# Side-chain preferences at a YozE SAM-like domain interface

The binder covers a mostly helical surface of a YozE SAM-like domain-containing protein from Bacillales, where aromatic and aliphatic side chains lie among polar and charged ones.

Target sequence: MTLQDALYNWLSIKKVSEERPEDQAAKDTLQFFDEILREDHHVSNPSVNLQEENYEVGYMIETTHFKTSFPRDYIDALWESIEAEPKYN

Starting minibinder, 74 residues: GPTPKNRRRLEELGQDVIDTFEEIVAVLEDFSDAEDKRRLDFLDNLLLYLIIRLANYAIEVYNRIESGENTDDD

Structure prediction before any mutation:
């Protein structure tokens, strides 16, 4: 899994977990991607800044700071899909 | 063994996993552009979430059986 794909998946499920604090599967999925970022890509200190049209992700690899962004609708799509299905409660 | 309610919930989650996997296969069979890549990324994340949800529920059912509290949810 590429770093960009791991960041996308991490951010998408992070939104789900924040909006659904009792959803253990969302927490476990978030932990899965958190471990990929940390162990496979050496990411530390990931942070999220929500802009009007984008999520902005800042992170570190060793001593270098990086930044990338994702369209807001791309990230929110997973949460919207899960919210539309009551059986996931 | 699982109760009738727990069996039905396991089967529903299992079917959602199967359906999501079939959608992934359909995207891969006709894969061409950035929108297909975006859709595949969404489906992969959803699939993983559903697999974990199914596994967590199966573990919960197992724990109820092992504890002697194997009844349908209150």
């Amino acid at each position: 899994m590429t770093l960009q794909d791991a960041l996308y998946n991490w951010l998408s499920i992070k939104k789900v977990s924040e909006e659904r604090p009792e959803d253990q599967a969302a927490k476990d999925t978030l932990q899965f991607f958190d471990e990929i970022l940390r162990e496979d890509h050496h990411v530390s200190n990931p942070s999220v800044n929500l802009q009007e049209e984008n999520y902005e992700v800042g992170y570190m690899i060793e001593t270098t700071h990086f930044k990338t962004s994702f369209p807001r609708d791309y990230i929110d799509a997973l949460w919207e899909s899960i919210e539309a299905e009551p059986k996931y409660n | 063994g699982p109760t009738p309610k727990n069996r039905r919930r396991l089967e529903e989650l299992g079917q959602d996993v199967i359906d999501t996997f079939e959608e992934i296969v359909a995207v891969l069979e006709d894969f061409s552009d950035a929108e297909d890549k975006r859709r595949l990324d969404f489906l992969d994340n959803l699939l993983l979430y559903l697999i974990i949800r199914l596994a967590n529920y199966a573990i919960e059912v197992y724990n109820r059986i092992e504890s002697g509290e194997n009844t349908d949810d209150d």

The binder's second helix supplies most of the interface, while its first helix reaches target K87 and Y88. Each round alters the baseline, meaning the best design so far, and is compared with it. All structures and binding outcomes are computed, and none is backed by experiment.

## The middle of helix 2

Round 1 combines F42→H and L48→Q. Binder F42 rests against target A77, L78 and S81, and binder L48 against target T29, F32 and F33. The pair is flagged for a large predicted loss of affinity, and the baseline stands. The variant has no reliable bound position. Making two hydrophobic contacts more polar is a plausible cause, though their effects cannot be separated.

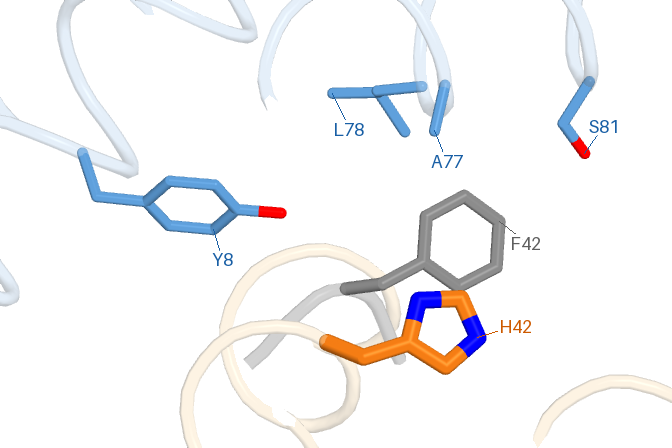
F42→H is overlaid on the baseline pose near target Y8, A77, L78 and S81, with the old side chain gray, the new one orange and target residues blue. The close-ups each come from a single predicted structure, whose polar contacts are dashed; a bond that most other predictions lack is treated as absent in the text.

Round 2 makes the substitution Y49→Q. The binder tyrosine hydrogen-bonds to target D23 and lies against A25, A26 and I82. In this binder, the change is a major setback for predicted binding and is dropped. No dependable complex emerges. Glutamine can form hydrogen bonds, but probably lacks the reach and broad packing surface of tyrosine.

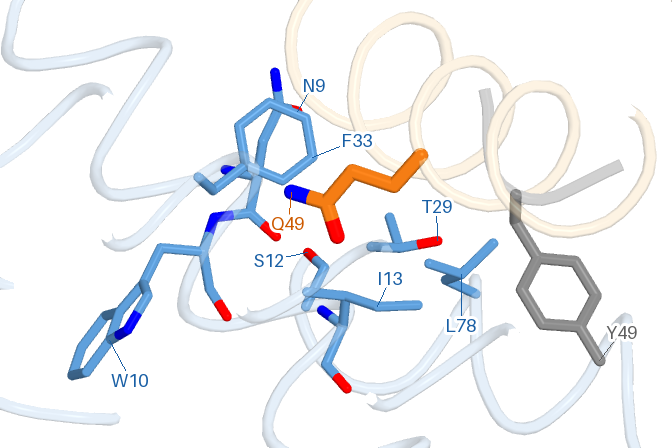
Y49→Q is overlaid on the baseline pose, with target N9, I13, T29, F33 and L78.

Round 3 pairs L48→A with Y49→R, replacing the leucine beside target T29, F32 and F33 and the tyrosine that spans target D23 and I82. Predicted affinity declines steeply from the baseline, so the starting design remains. The binder's placement is again uncertain. Lost packing at either position could be responsible.

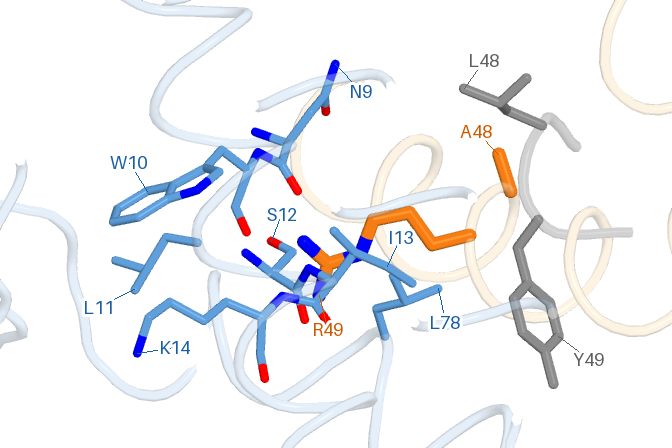
L48→A and Y49→R are overlaid on the baseline pose, with target N9, S12, I13 and L78.

Round 4 introduces L50→N where the binder leucine leans on target Y88. The prediction flags an affinity gain, and the variant becomes the baseline. Asparagine keeps the contact and adds a hydrogen bond to target Y88, suggesting that a polar partner suits this tyrosine. Shifts elsewhere may also matter. Binder D19 gains a salt bridge to target K87 and binder L46 meets target I82, while binder D16 loses its hydrogen bond to target Y88. Binder R53 loses both its salt bridge to target D23 and its proximity to the like-charged target R20.

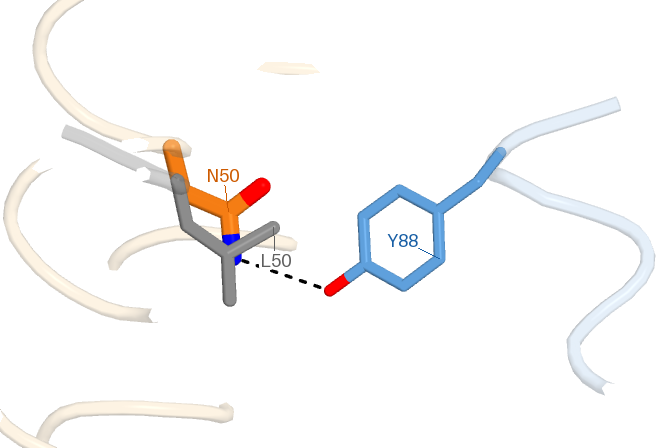
L50→N is shown beside target Y88.

Round 5 applies L48→V to the binder leucine touching target T29, F32 and F33. Introduced here, valine improves predicted binding and is carried forward. It still meets target T29 and F32 but no longer reaches F33, and the contacts just gained by binder D19 and L46 disappear. A compact hydrophobic residue may fit more easily, but the contacts alone do not explain the gain.

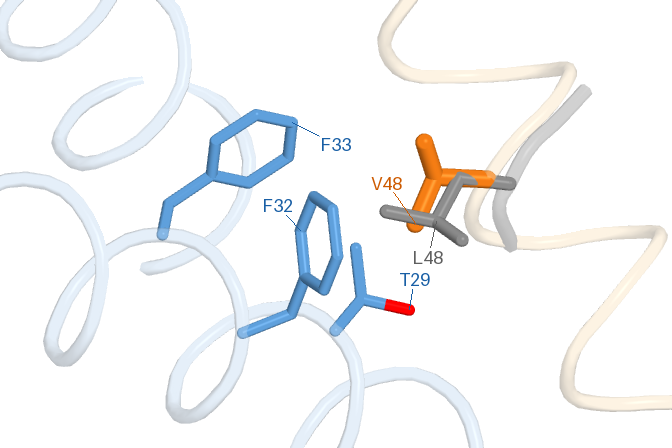
L48→V is shown with target T29, F32 and F33.

## Around target K87 and Y88

Round 6 places D16→W in helix 1, where the binder aspartate lies against target K87 and forms a salt bridge with it. Modelled affinity falls far below the baseline, and aspartate stays. Tryptophan still touches the lysine but cannot pair with its charge, which likely contributes to the loss.

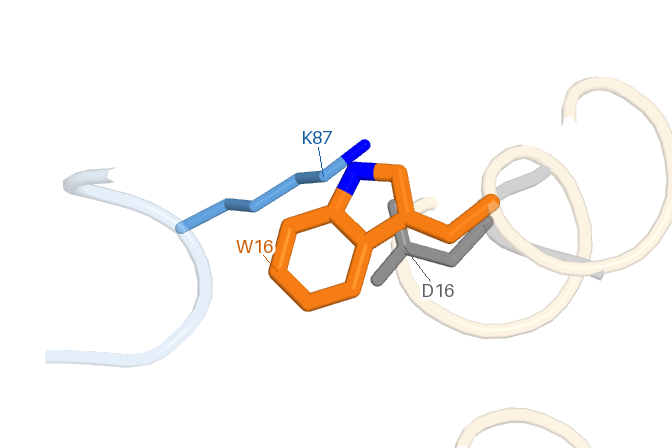
D16→W is shown beside target K87.

Round 7 tests Y49→R alone. In this baseline, binder Y49 hydrogen-bonds to target D23 and contacts A25, A26, I82 and Y88. The substitution is flagged for a large predicted affinity loss and is discarded. The model cannot place the variant with confidence. Arginine could in principle pair with target D23, so this result and the glutamine variant suggest that the site depends on tyrosine's shape as well as its polar tip.

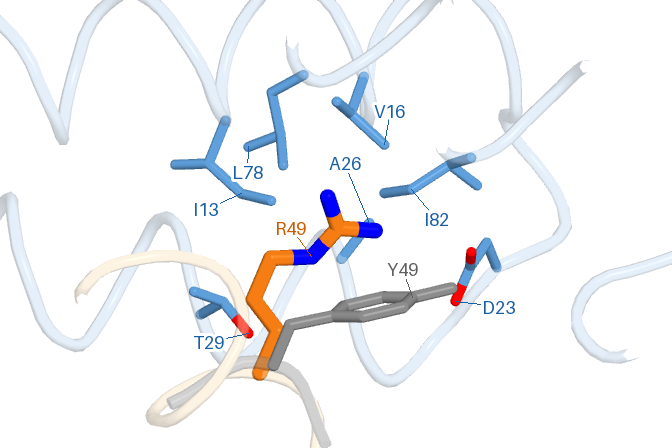
Y49→R is overlaid on the baseline pose, with target D23, A26, T29 and I82.

Round 8 combines F42→T and R53→Q. Binder F42 covers target A77, L78 and S81, and binder R53 lies along target A25 and Y88. Together the substitutions are a severe setback for predicted binding, and neither is kept. Threonine retains only target L78 and glutamine only target A25, although binder L46 picks up target I82 and Y88. Reduced packing by the shorter side chains is the likely cause, with the share of each unknown.

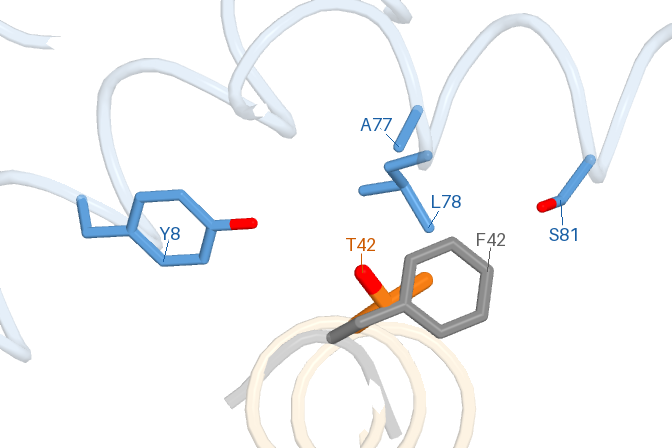
F42→T is shown with target Y8, A77, L78 and S81.

Round 9 makes D16→E, lengthening the binder side chain that forms the salt bridge to target K87. Expected affinity declines from the baseline, which is retained. Glutamate touches the lysine but loses the salt bridge despite its negative charge. Taken with the tryptophan result, this suggests that aspartate holds the charge at a suitable distance.

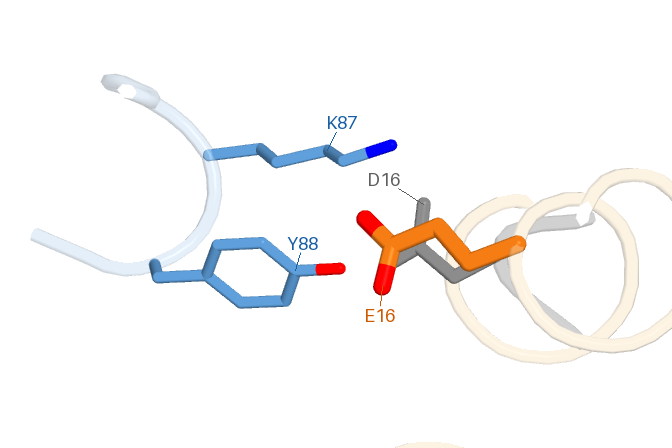
D16→E is shown with target K87 and Y88.

Round 10 pairs D44→I with N50→D in helix 2. Binder D44 only grazes target N9, while binder N50 contacts and hydrogen-bonds to target Y88. The prediction flags an affinity gain, and both substitutions enter the baseline. Binder I44 just brushes target M1, binder D50 preserves both interactions with target Y88, and binder L46 now reaches that tyrosine too. Aspartate may be the stronger hydrogen-bond acceptor, or isoleucine may suit the helix better than the acid it replaces, but neither effect is isolated.

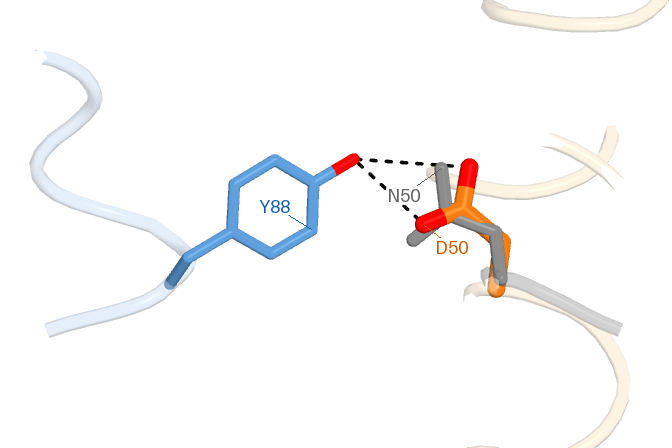
N50→D is shown beside target Y88.

Round 11 introduces R53→F. The binder arginine lies against target A25 and Y88 and, in this baseline, hydrogen-bonds to the backbone of target K87. In this binder, phenylalanine is a large setback for computed binding and is not kept. The ring contacts the same two side chains but cannot make the hydrogen bond, and binder R9 bonds to that backbone instead. Binder L46 and D50 also stop packing against target Y88, suggesting that the rigid ring disturbs the local fit.

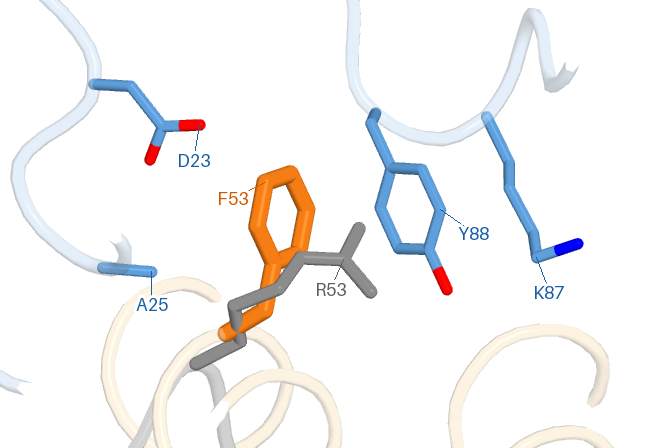
R53→F is shown with target D23, A25, K87 and Y88.

## Along helix 2 and the interface rim

Round 12 makes D41→L. Binder D41 touches target Y8 and sits close to the like charge of target D5. Predicted affinity improves over the baseline, and leucine is adopted. It rests against both target residues, and its backbone hydrogen-bonds to target N9. Binder R38 also gains contact with target Y8. The benefit probably comes from exchanging charge repulsion for nonpolar packing.

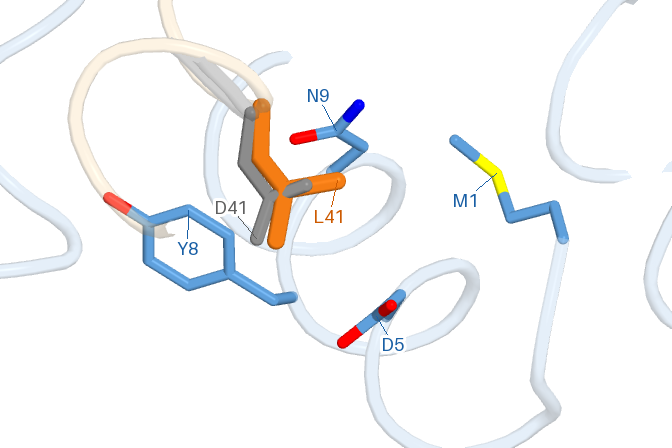
D41→L is shown with target M1, D5, Y8 and N9.

Round 13 combines I52→A and N56→T. Binder I52 contacts target A25, D28 and T29, and binder N56 hydrogen-bonds to target D28. The pair is flagged as making little difference to predicted affinity, so the baseline holds. Alanine keeps only target A25, and threonine scarcely reaches target Q24 and D28. A new hydrogen bond from the backbone of binder Y49 to target T29 may compensate, or the lost contacts may contribute little.

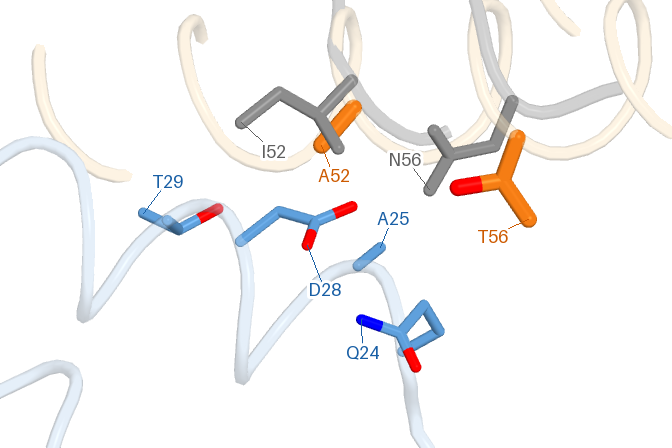
I52→A and N56→T are shown with target Q24, A25, D28 and T29.

Round 14 pairs N45→T with I52→A. Binder N45 hydrogen-bonds to the backbone of target N9 and touches N9, F33 and L78, while binder I52 meets target A25, D28 and T29. Introduced together, the substitutions are neutral for predicted binding and are not adopted. Threonine hydrogen-bonds to target N9 and contacts I13, F33 and L78, so it plausibly fills asparagine's role. Alanine again touches only target A25, and binder R38 loses target Y8.

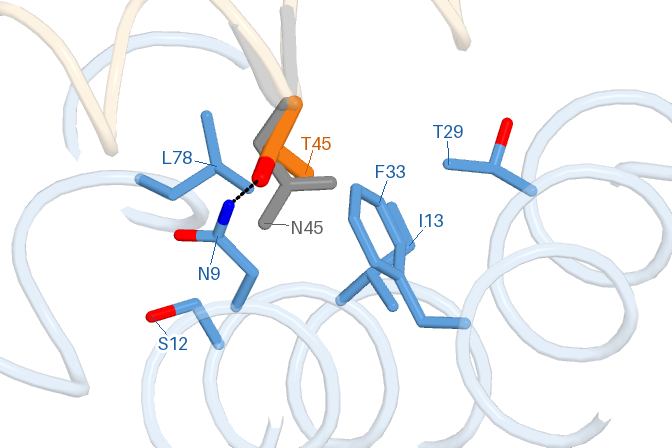
N45→T is shown with target N9, I13, F33 and L78.

Round 15 applies K37→T to the binder lysine that forms a salt bridge with target D5. Computed affinity shows no real departure from the baseline, and lysine stays. Threonine makes no persistent target contact. The bridge apparently adds little, perhaps because water competes for charges at the interface edge.

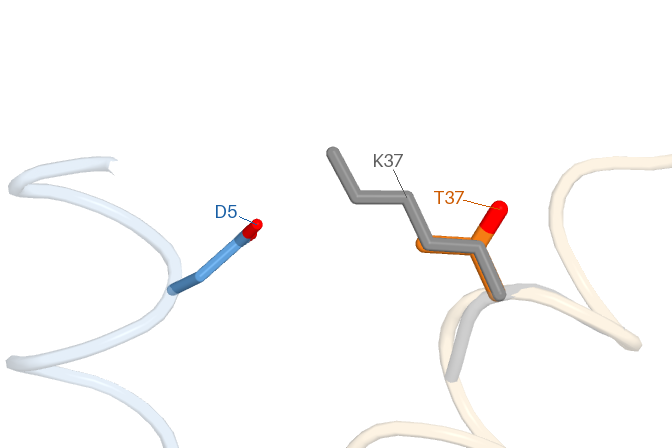
K37→T is shown with target D5.

Round 16 makes T20→V in helix 1, where the binder threonine only skims target Y88. The prediction flags essentially unchanged affinity, and the baseline is kept. Valine has no consistent contact with the target, and there was probably little interaction to lose.

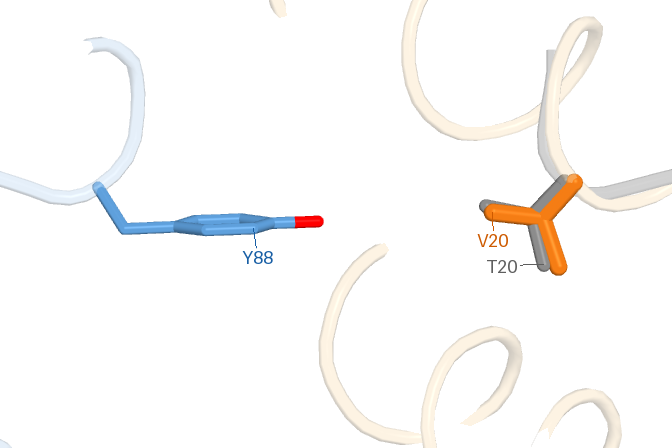
T20→V is shown with target Y88.

## The interface as a whole

The best design is the round 12 variant, which differs from the start by D41→L, D44→I, L48→V and L50→D. Its predicted binding is far better than that of the starting design, and its interface is modelled with confidence.

Final sequence: GPTPKNRRRLEELGQDVIDTFEEIVAVLEDFSDAEDKRRLLFLINLLVYDIIRLANYAIEVYNRIESGENTDDD

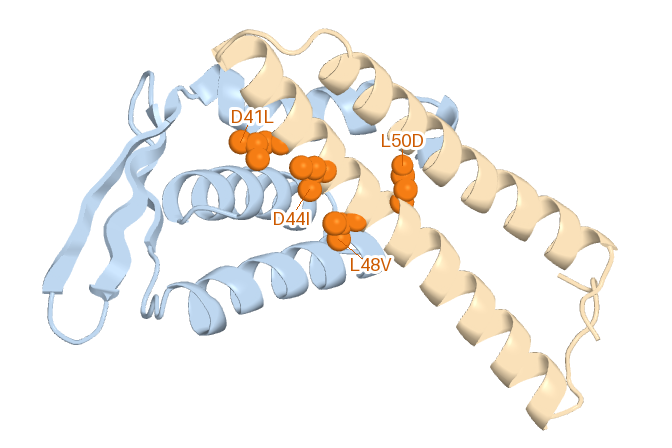
The final complex shows the target in pale blue and the binder in pale orange, with side chains that differ from the start as orange spheres.

The predictions favor a binder anchored by tyrosine at 49, spanning target D23 and I82, with a short acid at 16 for target K87 and arginine at 53 beside target Y88. Phenylalanine at 42 also appears worth keeping against target L78, although it is changed only in pairs. The preferred supporting residues are leucine at 41 by target D5 and Y8, valine at 48 against target T29 and F32, and a small hydrogen-bonding residue at 50 for target Y88. Isoleucine at 44 is supported only together with aspartate at 50.

Binder positions 20, 37, 45, 52 and 56 tolerate the substitutions tried. The predictions argue against an acid facing target D5, a longer or bulkier residue at 16, glutamine or arginine at 49, and phenylalanine at 53.